# Designing a minibinder against a LysR family regulator

Target, a LysR family transcriptional regulator from Gammaproteobacteria (possibly a single domain): MSIVDMVEGGFDIAIRNSELEDSTLVARKLATDNRIICASPAYLAEYGTPIAPVELKDHQCIHLIGLENWLFETPDGQLSIKSNGNFRTDHGEAVRDASVNGLGITVSSVWSIHQHLKRGELVQILSDFPLVSDTAIWAVYPSSRLLAPKVRAFIDYFVEYYGDPPYWD

Starting binder, 73 residues: DEEDIFEELEKKFKPAIEYYKEKIKDDDDDDDDEDVLELIKSMAEHEFYMLSGFSNDELGEKLIAKMKKYLKR

The predicted pose of the binder on its target:
């Protein structure tokens, strides 16, 4: 379900994992979206594990088109790294799958990769340098639609179900 | 595979429908039921897309048919 379909198709409820920018839409936050730097054990065994963000310049980074700058918290303040690498895509699942297959280092939401982390197919790296992120998972609907009180109560169930921090963190 | 993902989604959303039926729903307004089902469909389609990398409209309709049966019991 996309934002374009919701606006053009009338009054729909949609789930997405980015901050709402369109002022004609209203949103309910369901959960925070924690993003991490990760790679497969096979990649790290072959190319080494970076221990600082600046070392990423020497690695294959897989990135989503439009999100090539990775912003880290460091003891000296925020540091932006423009990732290097020839693998670029506009499909988030391709970024994840490429990393699982050992093609490089990526930024991924824990929401989408938590089972890969649990199974050891991906591992978090650079955990001492958290990414700066303001994204969340949202229930989104057009501002022209009045959300019925019972539907709002049902959304509250999922806010509680996901938790703070979310169950996948 | 798609069947495994479907089963996980059903396990997630069946208790949610039962919670809605027992704690939220009253007998007078079936329109709210359709909004709840549409939310579940959107959530399930999004999760399927994030896990599999492709859309499956048939899976969403199959899941909603099952949730409607649980709602009417």
């Amino acid at each position: 379900m996309s934002i374009v379909d919701m606006v053009e198709g009338g009054f729909d409820i949609a789930i997405r994992n980015s901050e709402l920018e369109d002022s004609t839409l209203v949103a309910r936050k369901l959960a925070t979206d924690n993003r991490i730097i990760c790679a497969s054990p096979a990649y790290l065994a072959e190319y080494g594990t970076p221990i600082a963000p600046v070392e990423l310049k020497d690695h294959q980074c897989i990135h989503l088109i439009g999100l090539e700058n990775w912003l880290f918290e460091t003891p000296d303040g925020q540091l932006s790294i423009k990732s290097n690498g020839n693998f670029r895509t506009d499909h988030g699942e391709a970024v994840r799958d490429a990393s699982v297959n050992g093609l490089g280092i990526t930024v991924s939401s824990v929401w989408s990769i938590h089972q890969h982390l649990k199974r050891g197919e991906l591992v978090q790296i650079l955990s001492d340098f958290p990414l700066v992120s303001d994204t969340a998972i949202w229930a989104v609907y057009p501002s022209s639609r009045l959300l019925a009180p019972k539907v709002r109560a049902f959304i509250d169930y999922f806010v509680e179900y996901y938790g703070d921090p979310p169950y996948w963190d | 595979d798609e069947e495994d993902i479907f089963e996980e989604l059903e396990k997630k959303f069946k208790p949610a429908i039962e919670y809605y039926k027992e704690k939220i729903k009253d007998d007078d307004d079936d329109d709210d039921d359709e909004d709840v089902l549409e939310l579940i469909k959107s959530m399930a389609e999004h999760e399927f897309y994030m896990l599999s990398g492709f859309s499956n409209d048939e899976l969403g309709e199959k899941l909603i048919a099952k949730m409607k049966k649980y709602l009417k019991r």

The site is a largely nonpolar stretch of target helix around F154, Y157 and F158, with R145 and K150 toward one end and W111 and R96 toward the other. Binder helices 1 and 2 and the loop between them lie against it. All structures and binding outcomes here come from prediction, not measurement.

Each step edits the binder and is compared with the incumbent, the best design so far. Target residues are marked as such; all others are the binder's.

## Around target F154

Problem, step 1: What do E8→R and Y19→R in helix 1 do alongside I40→F and L51→A in helix 2?

Solution: Predicted affinity decreases sharply, and the starting design remains the incumbent. Y19 originally lies against target Y157 and I40 against target F154, while E8 and L51 contribute little contact. The variant cannot be placed reliably, so its contacts offer no explanation.

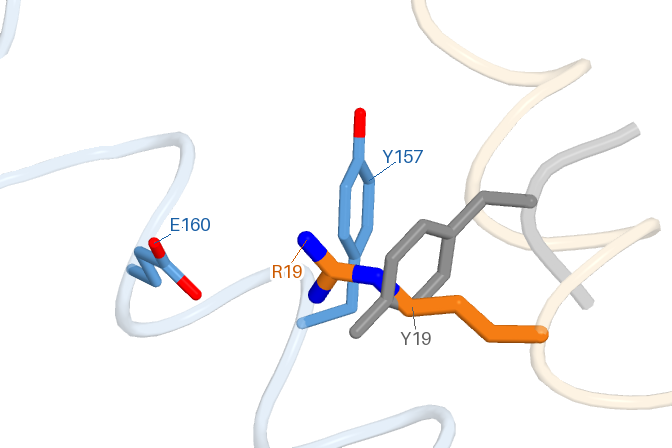
Y19→R near target Y157 and E160, with the old side chain gray, the new one orange and target residues blue. In every panel, a dashed line is a polar contact in that particular model; some don't hold up in repeat predictions, and the text doesn't count them.

Problem, step 2: How does the binder respond to D26→I in the loop, with D35→E and I40→A in helix 2?

Solution: Predicted affinity decreases, and the edits are dropped. In the incumbent, D26 and D35 form salt bridges with target K150 and R145, respectively. Alanine at 40 may leave a gap beside target F154, but the new pose is too uncertain to tell.

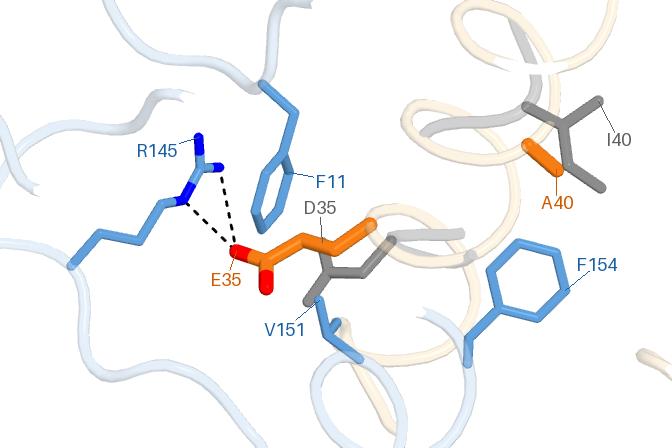
D35→E and I40→A with target F11, R145, V151 and F154.

Problem, step 3: What follows from Y20→M in helix 1 and D35→A in helix 2?

Solution: Predicted affinity increases, and both edits enter the incumbent. M20 keeps tyrosine's contact with target F154 and adds target K150, whose hydrocarbon stem may suit a flexible, nonpolar neighbor. A35 gives up the salt bridge to target R145 and only grazes the surface. F13 gains target F154, while D26 loses its bridge. Better packing may outweigh the lost charge pairs, though neither edit is tested alone.

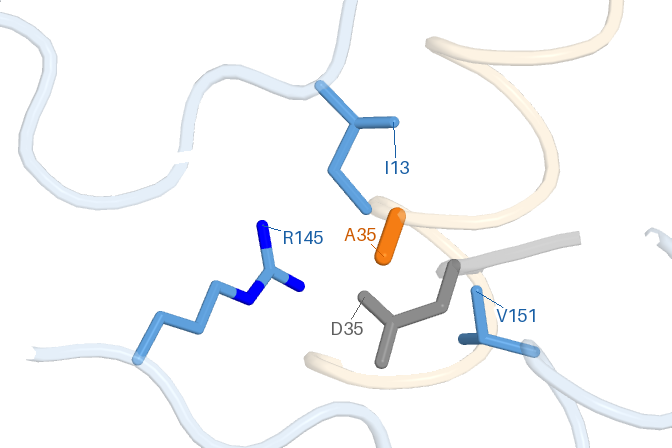
D35→A with target I13, R145 and V151.

Problem, step 4: What happens with F13→M in helix 1 and the loop edits D27→N and F54→K?

Solution: The result is a decrease in predicted affinity, so the incumbent stays. F13 spans target F154 and F158, whereas methionine reaches only the latter, suggesting that a broad ring fits better. N27 loses aspartate's hydrogen bond to the backbone of target K150. K54 just brushes target E93, from a position with no previous steady contact.

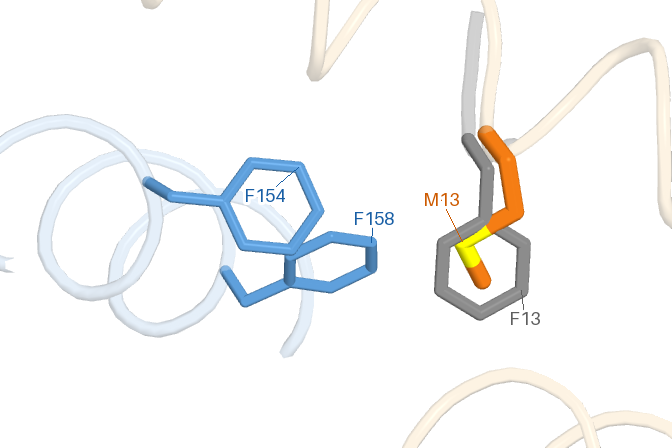
F13→M with target F154 and F158.

## Along helix 2

Problem, step 5: How do K12→L in helix 1 and I40→L and H46→F in helix 2 affect binding?

Solution: Predicted affinity increases, and all three are carried forward. L12 gives up lysine's hydrogen bond to target Y167 but adds target F158 to its contact with target Y161. L40 meets target F154, as isoleucine does. Position 46 keeps target W111 and exchanges target I15 for I3 and I137. Replacing polar groups in these oily surroundings plausibly helps, but the credit is shared.

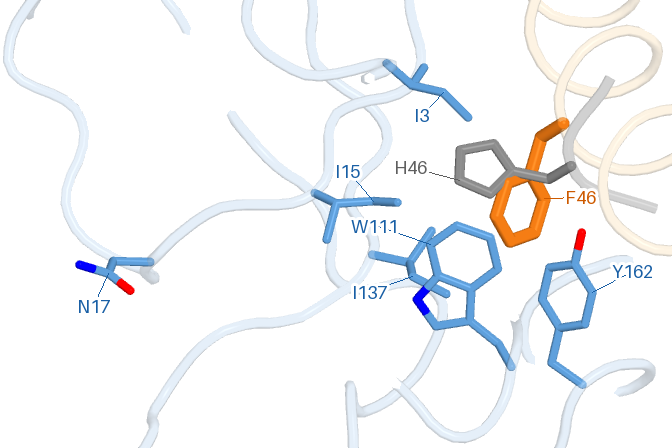
H46→F with target I3, I15, W111 and I137.

Problem, step 6: What comes of E38→A, M43→L and M50→V in helix 2, plus K69→E in helix 3?

Solution: This set increases predicted affinity and becomes the incumbent. A38 rests on target F11, which glutamate only skims. L43 retains target I13, F158 and Y162 but lets go of target F154. V50 keeps target W111, trades target W168 for H114 and Y167, and hydrogen-bonds through its backbone to target H114. Position 69 stays off the interface. Compact nonpolar side chains may seat the helix better, although no edit is isolated.

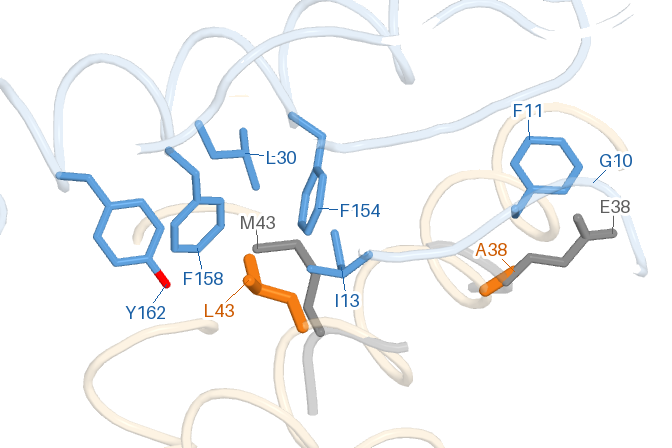
M43→L and E38→A with target F11, I13, F158 and Y162.

## The rim near target K150

Problem, step 7: What is the effect of M20→W in helix 1, D27→Y in the loop, and D33→E and A35→F in helix 2?

Solution: Predicted affinity decreases steeply, and none is kept. W20 touches the same residues as methionine. Y27 trades the backbone hydrogen bond with target K150 for contact with target P149, and E33 loses the salt bridge to that lysine. F35 leaves target F11 for Y141, R145 and V151. The added bulk may disturb the fit, since F13 also loses target F154.

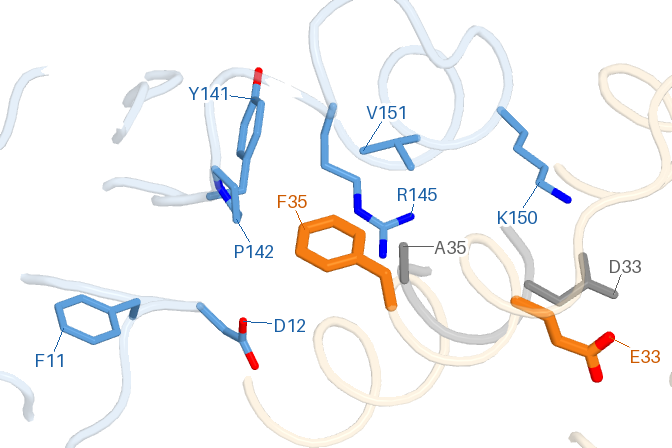
A35→F and D33→E with target F11, Y141, R145, K150 and V151.

Problem, step 8: Where do the loop edits I24→V and F54→K lead when joined by D32→E in helix 2?

Solution: Predicted affinity is essentially unchanged, and the incumbent stands. V24 preserves contact with target P149 and K150. E32 loses the salt bridge to target R145 but hydrogen-bonds to the backbone of target K150, perhaps an even exchange. Neither residue at 54 holds a steady contact.

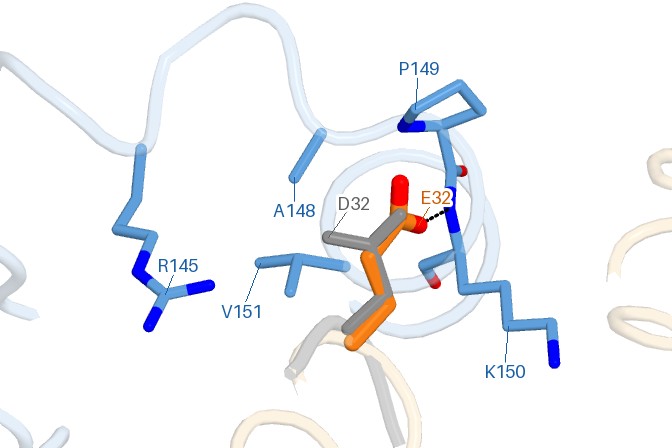
D32→E with target R145, A148 and K150.

## The central face and the W111 patch

Problem, step 9: How does helix 2 take L39→G, L43→E and V50→A?

Solution: There is a large decrease in predicted affinity, and the edits are discarded. In the incumbent, L39 contacts target F11, D12, F154 and I155, L43 sits among nonpolar and aromatic groups, and V50 covers target W111. No reliable pose emerges. Likely costs are lost packing, a helix loosened by glycine and a buried charge.

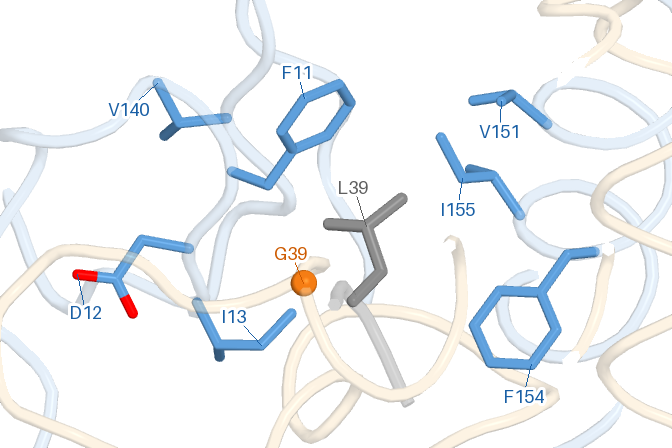
L39→G, laid onto the incumbent's pose, with target F11, D12, F154 and I155.

Problem, step 10: What about L12→V in helix 1, with L39→V, L43→R and Y49→Q in helix 2?

Solution: Predicted affinity decreases greatly, leaving the incumbent in place. The variant's placement is uncertain. Valines may fall short of the target rings that L12 and L39 reach, and arginine, like glutamate, probably suits the oily surroundings of 43 poorly. The replaced Y49 contacts target I3, E93, W111 and S112 and hydrogen-bonds to target R96.

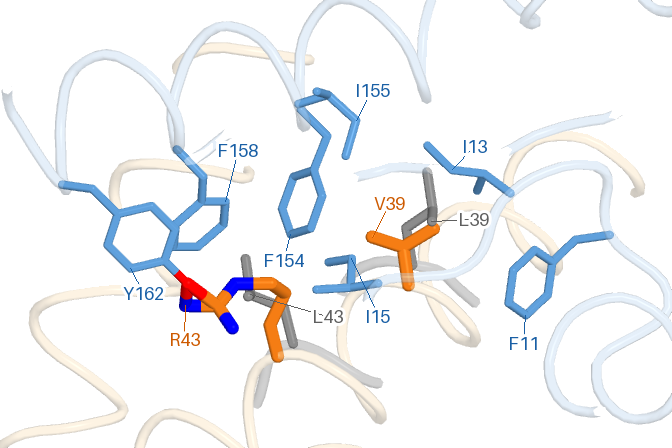
L39→V and L43→R with target F11, I13, F154, I155, F158 and Y162.

Problem, step 11: What results from F13→I and A16→I in helix 1, together with Y49→Q in helix 2?

Solution: Predicted affinity decreases substantially, so these edits are set aside. Isoleucine at 13 loses both target F154 and F158. At 16 it adds target F154 to alanine's contacts with target Y157 and F158, but its bulk may hold the helix away. Q49 only grazes target E93 and W111.

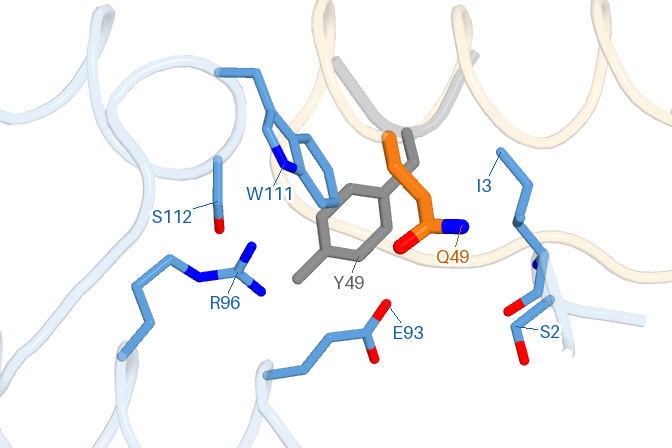
Y49→Q with target I3, E93, R96, W111 and S112.

Problem, step 12: How do D32→N, F46→L and Y49→Q in helix 2 fare with S55→N in the following loop?

Solution: Predicted affinity holds about level, and the incumbent is retained. N32 exchanges the bridge to target R145 for contact with target A148 and V151. L46 still meets target W111, I137 and W168. Q49 keeps the hydrogen bond to target R96, and N55 gains bonds to target E93 and R96, possibly compensating for the smaller side chains. Tolerance of Q49 here suggests that the helix 1 edits matter more in step 11.

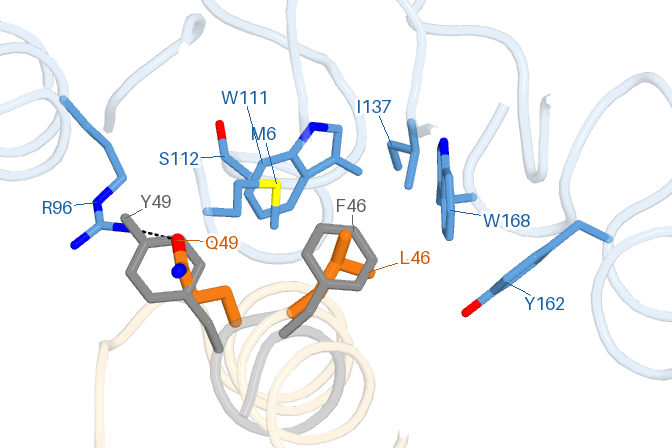
F46→L and Y49→Q with target R96, W111, I137 and W168.

Problem, step 13: What do F13→I, P15→Q and A16→L in helix 1 do with L43→I in helix 2?

Solution: A large decrease in predicted affinity rules this set out. Position 13 again loses its target rings, while L16 adds target F154 and position 15 still just brushes target Y157. I43 trades target I13 for I15 and F154. The whole binder shifts, suggesting that the new shapes cannot fit the old arrangement.

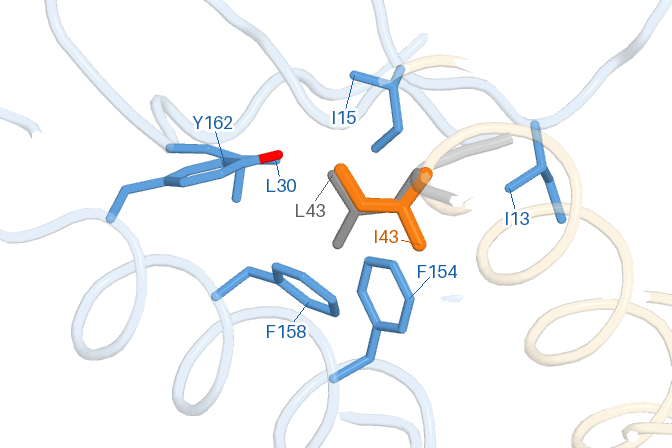
L43→I with target I13, I15, F154, F158 and Y162.

Problem, step 14: What is the outcome of Y49→R in helix 2 and G60→E in helix 3?

Solution: Predicted affinity stays about the same, and neither edit is adopted. R49 keeps target W111 and forms a salt bridge with target E93, which may offset losing tyrosine's other contacts and its bond to target R96. Position 60 has no steady contact in either form.

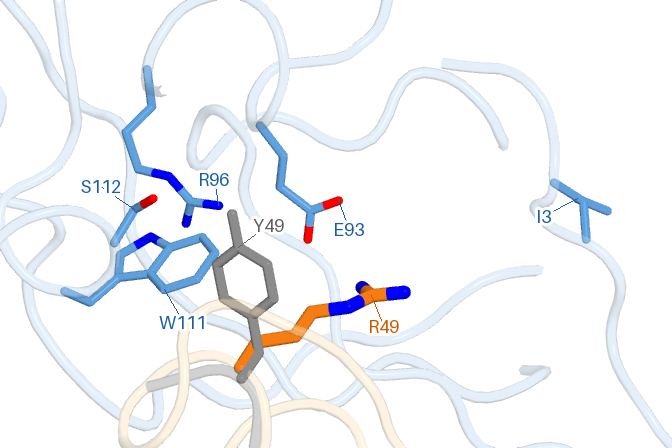
Y49→R with target E93, R96 and W111.

## The loop and helix 1

Problem, step 15: How does the loop respond to I24→V and D27→N?

Solution: Predicted affinity shows no real change, so the incumbent continues. V24 retains target P149 and K150, and N27 keeps the hydrogen bond to that lysine's backbone, so the charge at 27 seems dispensable. With F54→K also tolerated in step 8, suspicion for step 4 falls on F13→M, though the background differs.

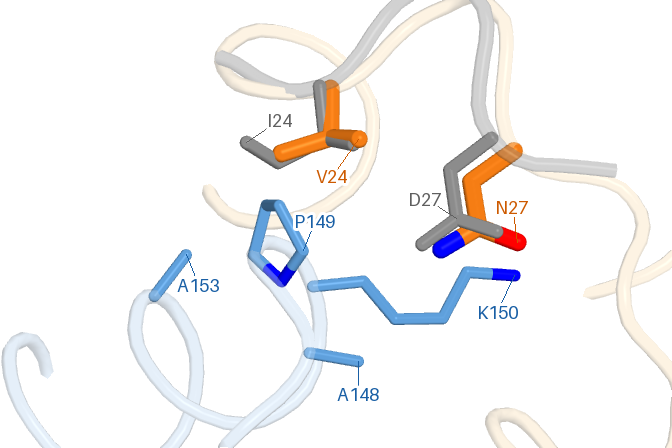
I24→V and D27→N with target P149 and K150.

Problem, step 16: What happens on making M20→Q in helix 1 and A35→D in helix 2?

Solution: Predicted affinity decreases, and both are rejected. Q20 touches target A153 instead of K150 and F154. D35 keeps target F11 and restores the bridge to target R145. As in step 3, packing at 20 appears to matter more than that bridge, although burying aspartate could carry its own cost.

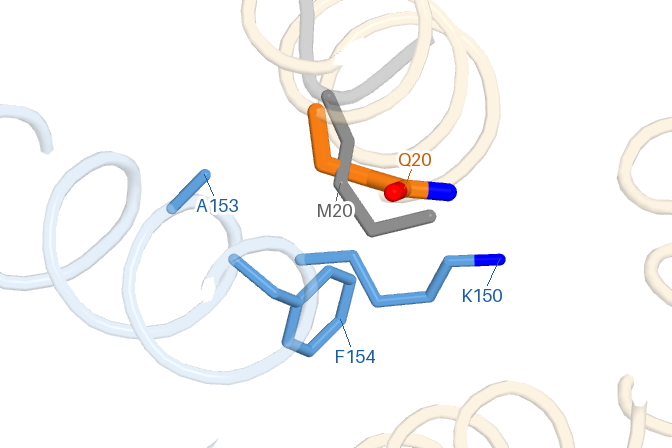
M20→Q with target K150, A153 and F154.

Problem, step 17: What follows from F13→L in helix 1, I24→L in the loop and L43→F in helix 2?

Solution: Predicted affinity decreases heavily, and the incumbent stays. L13 keeps target F158 but loses target F154, like every replacement tried there. L24 preserves isoleucine's contacts. F43 trades target I13 for Y161, so the larger ring may sit differently in the groove. D27 also loses hold of target K150.

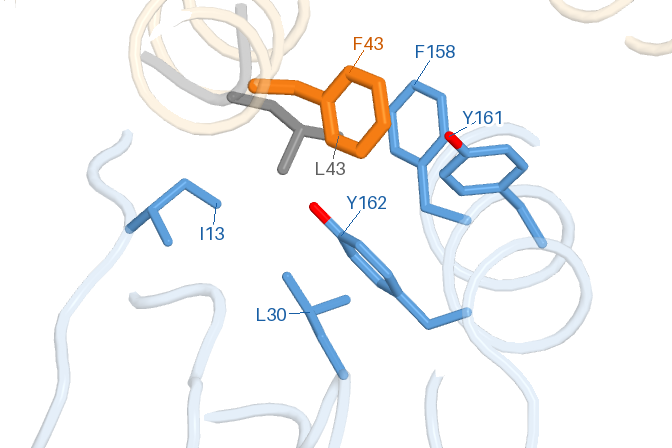
L43→F with target I13, F158, Y161 and Y162.

Problem, step 18: How do L12→E and Y19→H in helix 1 combine with L51→R in helix 2?

Solution: They decrease predicted affinity and are not kept. E12 loses target F158, and H19 keeps target Y157 but loses target A153. Both E12 and R51, replacing a barely engaged leucine, hydrogen-bond to target Y161. These bonds apparently fail to repay the lost nonpolar contact.

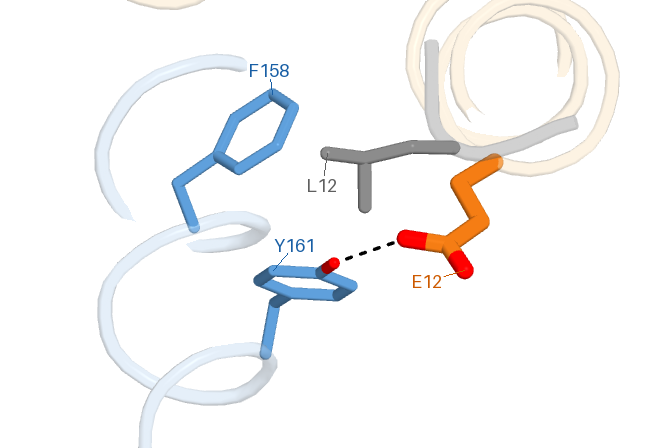
L12→E with target F158 and Y161.

## What this target wants from a binder

The best design is the incumbent from step 6, with a confidently modelled interface and a large increase in predicted affinity over the start. It carries K12→L, Y20→M, D35→A, E38→A, I40→L, M43→L, H46→F, M50→V and K69→E.

Its sequence: DEEDIFEELEKLFKPAIEYMKEKIKDDDDDDDDEAVLALLKSLAEFEFYVLSGFSNDELGEKLIAKMKEYLKR

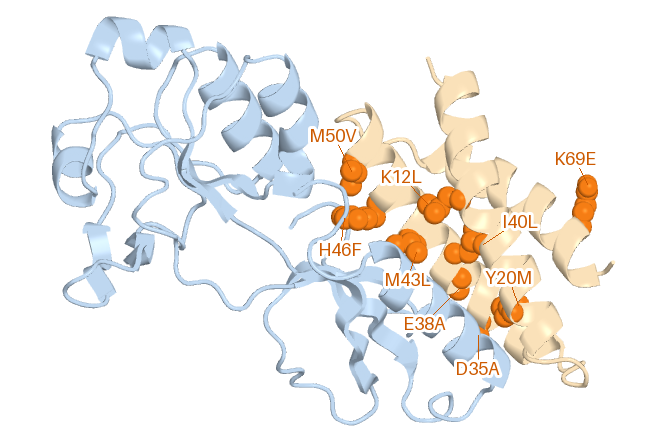
The final complex, with the target pale blue, the binder pale orange and side chains that differ from the start shown as orange spheres.

Because edits come in groups, each preference is an inference. The predictions favor a closely fitted nonpolar face over the target's aromatic residues from F154 to Y162. Helix 1 supplies leucine at 12, phenylalanine at 13, a small alanine at 16, tyrosine at 19 and methionine at 20. Helix 2 supplies leucines at 39, 40 and 43, with alanines at 35 and 38 against target F11.

Near target W111, the predictions favor nonpolar side chains such as F46 and V50. The edges allow more variety: position 49 can take tyrosine, arginine or, in some company, glutamine, and conservative edits at 24, 27 and 32 are tolerated.

The predictions argue against replacing F13, enlarging A16, shrinking L39, putting a charge at 43 or crowding the rim by target K150 with rings. They also discourage trading central packing for a salt bridge or hydrogen bond.